Biochemist: An isoleucine on one of the target's helices has three antibody aromatic rings gathered around it. The target is a DUF3168 domain-containing protein from Motilimonas pumila, and the binder is an Fv.

Target: MAFNIEAFLKDTNSDLNLDSISRIVSEYVPYAKVHFDEGCPPFIDKHIKVTVSETDFGEAGDWTADVLLESGELVNQCAKEALLADGSNRIDIKEIGMVQARVRVYFRSDDEQKYTNTMIDLMSFLESIPNAAVYDSNQNKFVE

Starting Fv: VH: QVQLQESGPGLVKPSQTLSLTCTVSAYSITSGSTWNWIRQHPGKGLEWIGYIYREEFINYNPSLKSRVTISRDTSKNQFSLKLSSVTAADTAVYYCARMGRGRYFDSWGQGTTLTVSS VL: DIQMTQSPSSLSASVGDRVTITCRASQNIYNLLAWYQQKPGKVPKPLIYSASNLESGVPSRFSGSGSGTDFTLTISSLQPEDVATYFCHQELRTPPTFGAGTKLELK

Modelled complex:
Amino acid sequence: MAFNIEAFLKDTNSDLNLDSISRIVSEYVPYAKVHFDEGCPPFIDKHIKVTVSETDFGEAGDWTADVLLESGELVNQCAKEALLADGSNRIDIKEIGMVQARVRVYFRSDDEQKYTNTMIDLMSFLESIPNAAVYDSNQNKFVE
Amino acid sequence: QVQLQESGPGLVKPSQTLSLTCTVSAYSITSGSTWNWIRQHPGKGLEWIGYIYREEFINYNPSLKSRVTISRDTSKNQFSLKLSSVTAADTAVYYCARMGRGRYFDSWGQGTTLTVSS
Amino acid sequence: DIQMTQSPSSLSASVGDRVTITCRASQNIYNLLAWYQQKPGKVPKPLIYSASNLESGVPSRFSGSGSGTDFTLTISSLQPEDVATYFCHQELRTPPTFGAGTKLELK
């Protein structure tokens, strides 16, 4: 099943951009191809694609995940919905309610559990972002 | 400074189910680490059994998958191993271990010896 | 499964000797290799992660090198407390797998 993990950015002065994110992601998944997908502006923005191949074992297809940097009122609405769905007494509720930017990883399905280690590496990347609140939208819970 | 402690029986009869629990201190098992079971047979190397990661990823060694269940109890900060239909071949020292950032087992319990004997 | 082949299976060396232990993976594992030290009756202790990074508290006489399929653990000047079995470990693919170990003894 495909799913999203989202890092809501509480720092308004973050130096994160797609170039810096791409470099950091590459450190977490050095065995993967990390490259830009130009999208189709204005409808699909430029984002990062992470591709893992099984070059040593036959003709298995590539697995991919997308890393997106998003901003604006839609992100703020998503953050508020996440707070409501989580329902816990977080000390940073007000900060999350004011968020205007996020880093989101979209994980494609992996029914055979072949890429779980890559998913965990990408989750570790999200958790490494300073002063971010990481949310699992499939479980409706913030990751602590 | 995470600390892990295994607990369970030292002796189990063939065909029974082994049940082990790992209690974790100074670190929440709901955090972004995998919580692993690893065993070491007498005079032999290490064999990974499986892990649990949060609520959504449980992964098992294919060689043991049909007999293994790993679960967690977040209220007690514990995770557990059940291994069904044990035989003498399951005699080993069982460790719980954390894999955090860096993709290596950075914290290990002290190990608990399981003997399968009639 | 990715097979990890360690050599030698055992060796003896004198205090002060340079000791080299090798590990070969059956396929490219990039730098996703760790080394562990296990003293008799003790649990494995991490030494090196990501092929070459020393774990905190590990003496600088230990070093790791290699990438791809061929990896080396080096002890630049053997000390008595280094008597142990050493294991390598890959974490690229599930199941993670370990080498069979190298038992290091003093002459």

Structural biologist: That is I120, met by VH Y51, VH Y53 and VH F57 of CDR-H2. Antibody residues are marked VH or VL and numbered sequentially along each chain; unmarked residues are the target's. All structures and binding effects here are computed, not measured, and may be mistaken.

Biochemist: The first trial is VH E56V, in that same loop. What happens?

Structural biologist: The glutamate sits near D136, another negative charge. With the swap, predicted affinity increases, and this becomes the parent, the design that further swaps build on. Valine rests against V143, and VH Y53 gains a hydrogen bond to E127. Relief of charge repulsion is the likely reason.

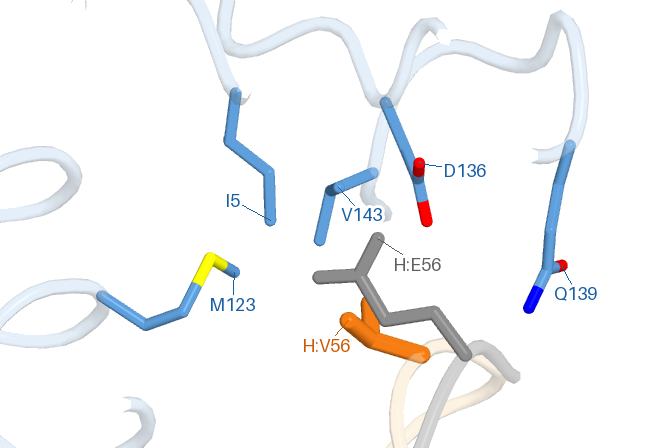
VH E56V near D136 and V143, with the old binder overlaid on the new pose, the old side chain gray, the new one orange and target residues blue. The close-ups each come from a single predicted structure, whose polar contacts are dashed; only those that persist from model to model count as bonds in the text.

Biochemist: And next door, VH F57Q?

Structural biologist: The phenylalanine lies against F3, T116, M119, I120 and M123. The variant is predicted to bind far more weakly and is dropped. Glutamine only grazes T116 and M119, and several hydrogen bonds elsewhere disappear. A polar amide probably cannot replace a ring on this largely hydrophobic patch.

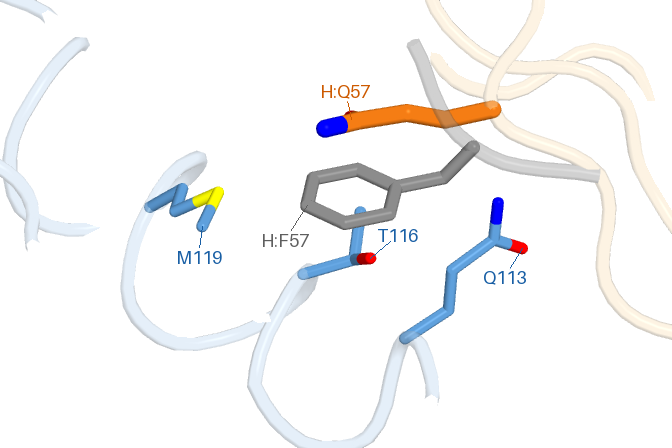
VH F57Q with Q113, T116 and M119, the old binder overlaid on the new pose.

Biochemist: What about VH N59L?

Structural biologist: This CDR-H2 asparagine hydrogen-bonds to T116 and the backbone of Q113. The modelled interaction is about as strong, so the parent stays. Leucine leans on both residues without those bonds, perhaps trading polar contact for comparable packing.

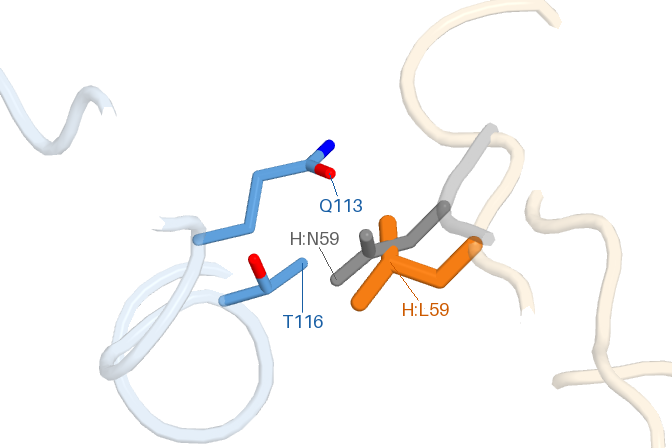
VH N59L beside Q113 and T116.

Biochemist: How does VH E55L fare?

Structural biologist: That glutamate, also in CDR-H2, bonds to Q139 through its own backbone. The variant scores below the parent and is set aside. Leucine hardly reaches Q139, and the bond is gone. Since leucine has the same backbone groups, the effect may be indirect, through the loop's shape.

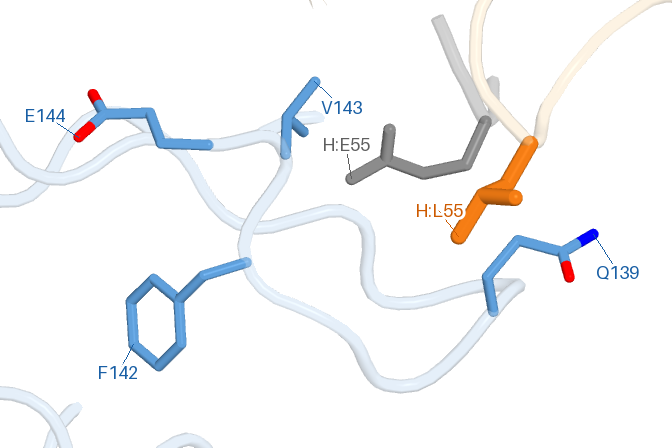
VH E55L with Q139, F142, V143 and E144.

Biochemist: Next comes VH I58L, together with VL E91N/R93Q in CDR-L3.

Structural biologist: The backbone of VH I58 bonds to Q113, and VL E91 bonds to N117. VL R93 forms a salt bridge with E54 and touches Y115 and the like-charged K114. Predicted affinity hardly moves, and the parent is kept. The bonds to Q113 and N117 survive, while VL Q93 hydrogen-bonds to E54. Losing both an attraction and a repulsion might even out, but the individual effects cannot be separated.

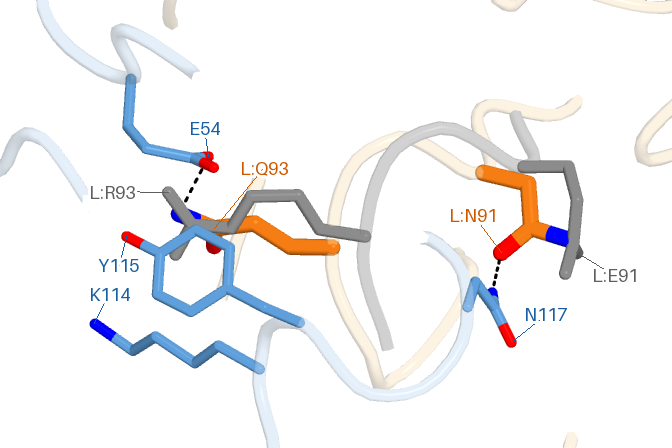
VL E91N/R93Q with E54, K114, Y115 and N117.

Biochemist: Back in CDR-H2, what does VH V56T do?

Structural biologist: The valine touches V143. Threonine scores level with it, so valine remains. The new hydroxyl hydrogen-bonds to D136. Two small neutral residues performing alike supports the idea that glutamate's charge is the trouble here.

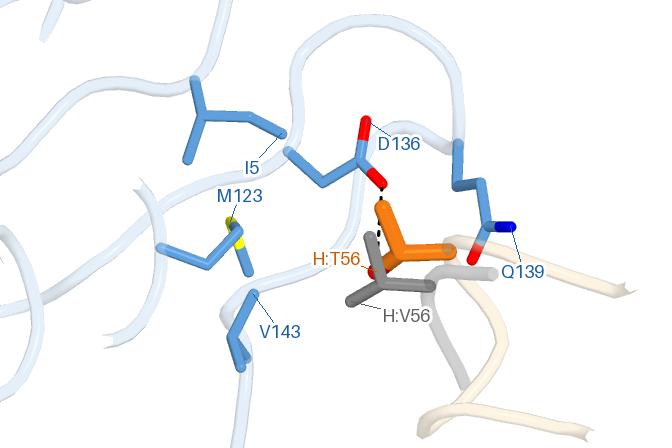
VH V56T near D136, Q139 and V143.

Biochemist: And VL L32V, in CDR-L1?

Structural biologist: The leucine sits against Y31. By the model, binding is about equally likely, and the swap is not kept. The shorter valine has no lasting target contact, suggesting that this bit of packing contributes little.

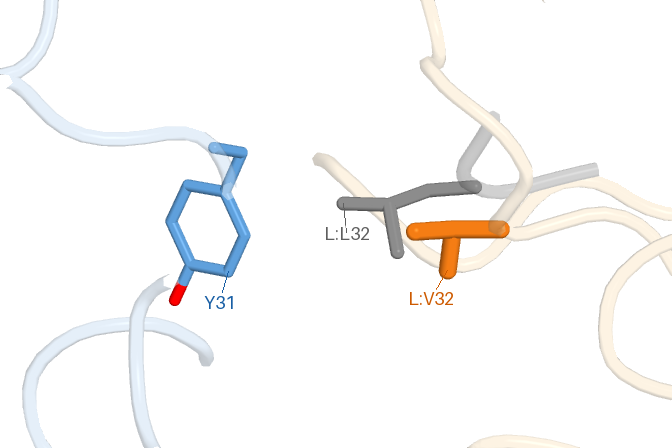
VL L32V shown with Y31.

Biochemist: What about VL N28Q, in the same loop?

Structural biologist: The asparagine has no consistent partner on the target. Predicted binding is essentially unchanged, and the parent stands. Glutamine just brushes T55, probably too lightly to matter.

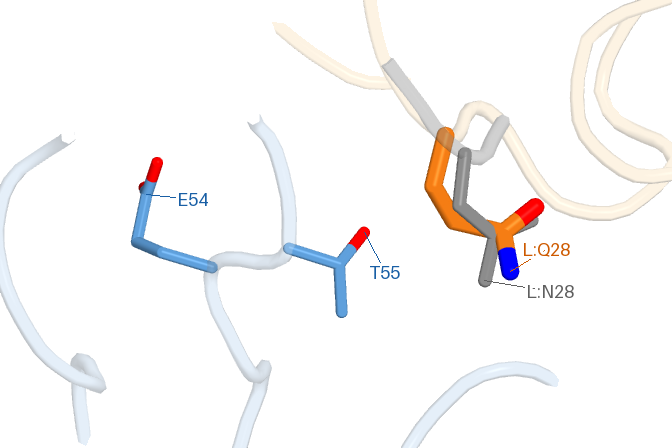
VL N28Q near E54 and T55.

Biochemist: How does VH F57Y turn out?

Structural biologist: Again the phenylalanine starts on the patch around F3, M119, I120 and M123. The variant scores about the same, so phenylalanine stays. Tyrosine keeps F3 and M119, reaches N138 and hydrogen-bonds to D136, but gives up T116, I120 and M123. Set beside glutamine, this suggests that the ring matters and a hydroxyl can be accommodated.

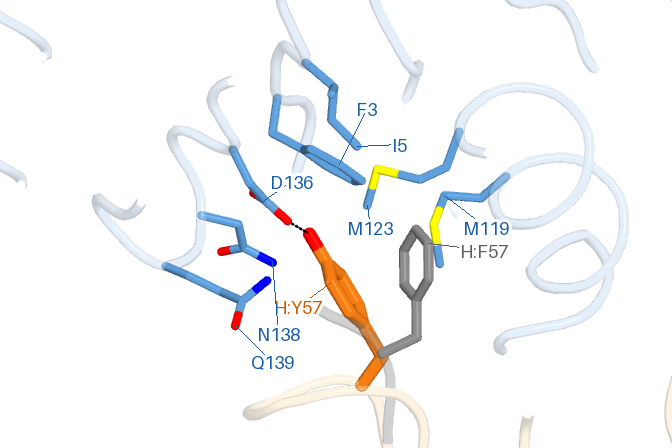
VH F57Y among F3, M119, M123, D136 and N138.

Biochemist: And another of those rings, with VH Y51W?

Structural biologist: The tyrosine contacts T116 and I120 and hydrogen-bonds to N117. The modelled interaction gets much stronger, making this the parent. Tryptophan lies across all three, without the hydrogen bond. Nearby, VH Y53 gains a bond to S124 and VH F57 reaches I5, while contacts with Q113 are lost. The broader ring probably covers the helix better and reseats the loop.

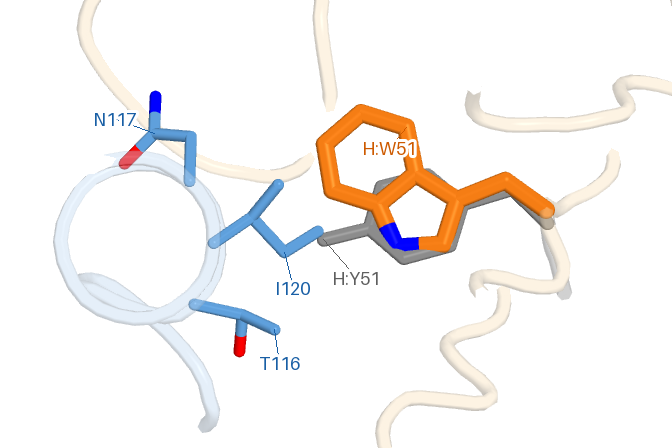
VH Y51W against T116, N117 and I120.

Biochemist: In CDR-L3, what comes of VL R93L?

Structural biologist: In this parent the arginine touches K114 and Y115, with no salt bridge to E54. The variant is predicted to bind more tightly and is carried forward. Leucine nestles against all three, and VH R103 gains a bond to T118. Hydrophobic packing without a positive charge beside K114 may explain it. Glutamine also removes that charge, yet its trial shows no gain, albeit with other swaps and an earlier parent.

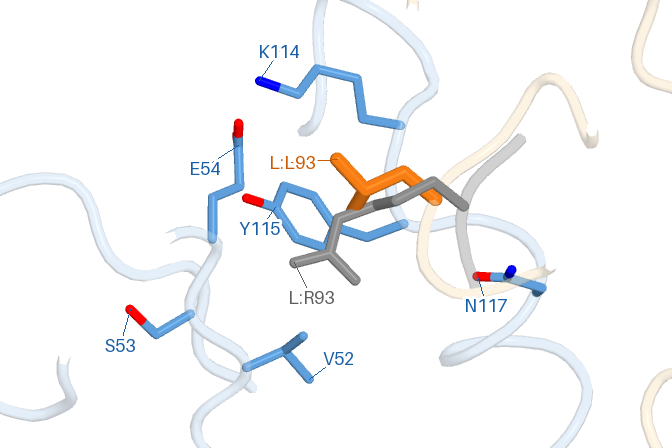
VL R93L with E54, K114 and Y115.

Biochemist: What about VH R54K?

Structural biologist: This CDR-H2 arginine forms a salt bridge with E127 and touches V143. There is no clear change in predicted affinity, so arginine is retained. Lysine preserves both contacts and reaches E144; either positive side chain seems to serve.

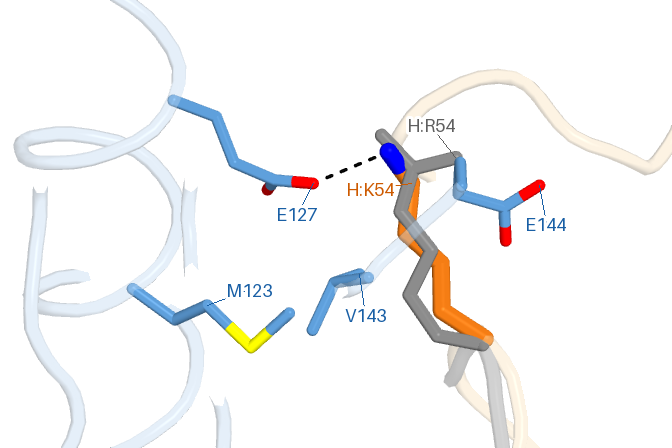
VH R54K near E127, V143 and E144.

Biochemist: And its neighbour, with VH E55D?

Structural biologist: The glutamate still makes its backbone bond to Q139. The swap scores on a par with the parent, which stays. Aspartate keeps the bond that leucine loses, so an acidic, or simply polar, residue may help hold the loop in place.

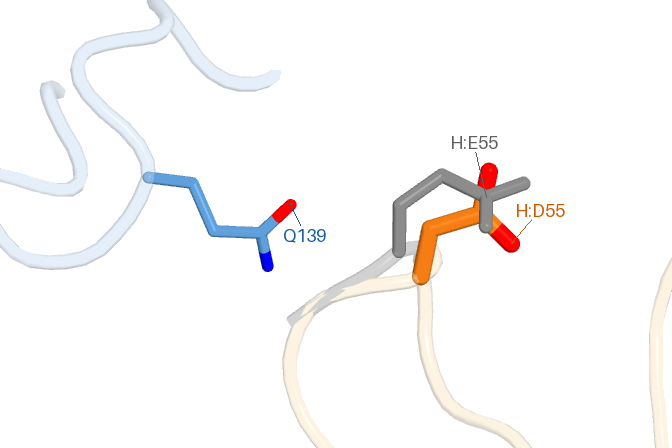
VH E55D beside Q139.

Biochemist: What does VH W51Y do in this background?

Structural biologist: The tryptophan covers T116, N117 and I120. On returning to tyrosine, predicted affinity decreases, so tryptophan stays. Tyrosine hydrogen-bonds to T116 and N117, and the loop's Q113 contacts return, but those with S124 and I5 go. Broad packing appears to be worth more here than the recovered hydrogen bonds.

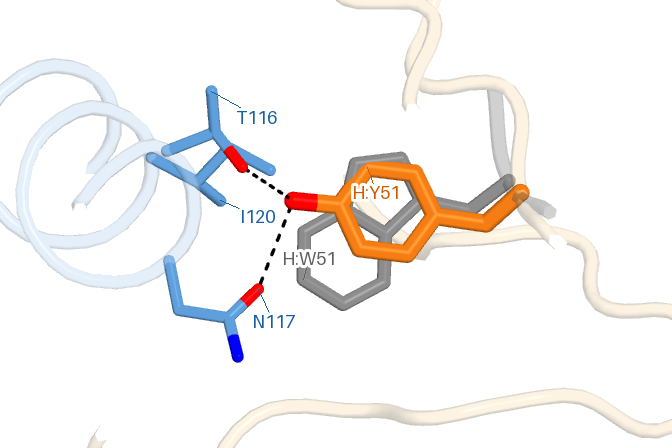
VH W51Y with T116, N117 and I120.

Biochemist: Over in CDR-H3, how about VH R103V?

Structural biologist: The arginine makes a salt bridge with D121, hydrogen-bonds to Y31 and T118, and lies along Y31 and N117. The variant is less likely to bind, by the model, and is discarded. Valine keeps no stable hold on the target, presumably lacking both the reach and the charge.

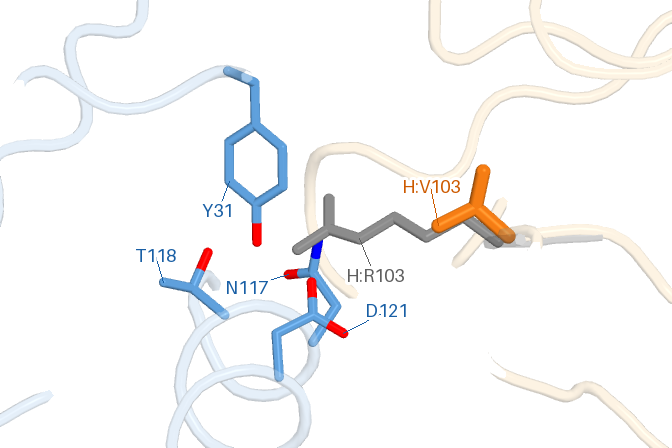
VH R103V with Y31, N117, T118 and D121.

Biochemist: And VH E55D combined with VL E91N/L92Y?

Structural biologist: VH E55 has its backbone bond to Q139. Both VL residues bond to N117 through their backbones, and VL E91 through its side chain too. The combination scores above the parent and replaces it. Those bonds all persist, while VL Y92 adds packing against Y31 and V52 and a hydrogen bond to the S53 backbone. That makes the tyrosine a plausible contributor, especially as VH E55D alone is neutral, but no trial isolates it, so the credit belongs to the set.

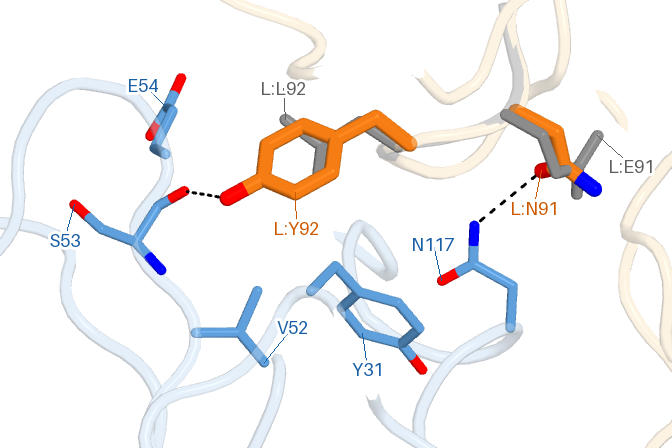
VL E91N/L92Y with Y31, V52, S53 and N117.

Biochemist: What happens with VL Y92H?

Structural biologist: The tyrosine has those contacts with Y31, V52, S53 and N117. Modelled binding holds about steady, and the parent is kept. Histidine loses the packing but bonds to the backbones of both S53 and E54, which may compensate.

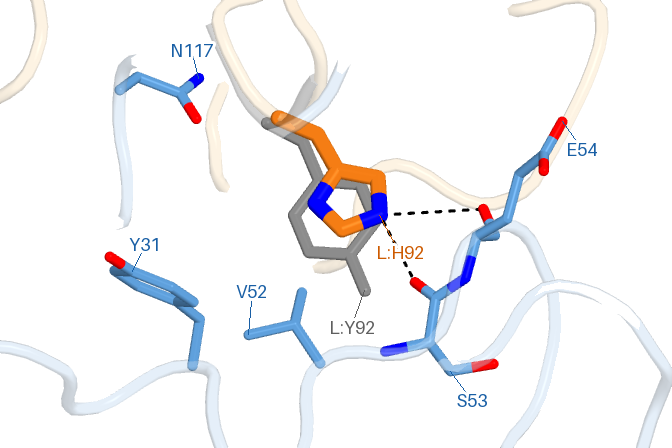
VL Y92H near Y31, V52, S53 and E54.

Biochemist: Which design comes out best overall?

Structural biologist: The one carrying VH Y51W/E55D/E56V and VL E91N/L92Y/R93L. It is predicted to bind far more tightly than the starting Fv, with a confidently modelled interface.

Final Fv: VH: QVQLQESGPGLVKPSQTLSLTCTVSAYSITSGSTWNWIRQHPGKGLEWIGWIYRDVFINYNPSLKSRVTISRDTSKNQFSLKLSSVTAADTAVYYCARMGRGRYFDSWGQGTTLTVSS VL: DIQMTQSPSSLSASVGDRVTITCRASQNIYNLLAWYQQKPGKVPKPLIYSASNLESGVPSRFSGSGSGTDFTLTISSLQPEDVATYFCHQNYLTPPTFGAGTKLELK

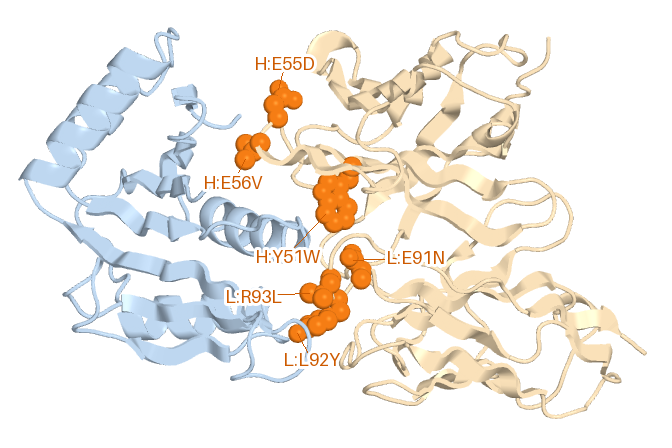
The whole final complex, with the target pale blue, the binder pale orange and side chains that differ from the start as orange spheres.

Biochemist: So what does this target want from a binder?

Structural biologist: The predictions favor aromatic rings over the helix bearing I120: tryptophan at VH 51, and phenylalanine or tyrosine at VH 57. They favor long positive side chains facing that helix's acids, with arginine at VH 103 for D121 and arginine or lysine at VH 54 for E127. VH 56 does well small and neutral, whereas VH 55 does well with either acid. In CDR-L3, the favored arrangement keeps the hydrogen bonds to N117, with leucine at VL 93 and, alongside VL N91, tyrosine or histidine at VL 92. The predictions argue against a negative charge beside D136, glutamine in place of the VH 57 ring, leucine at VH 55, and a short, uncharged side chain at VH 103.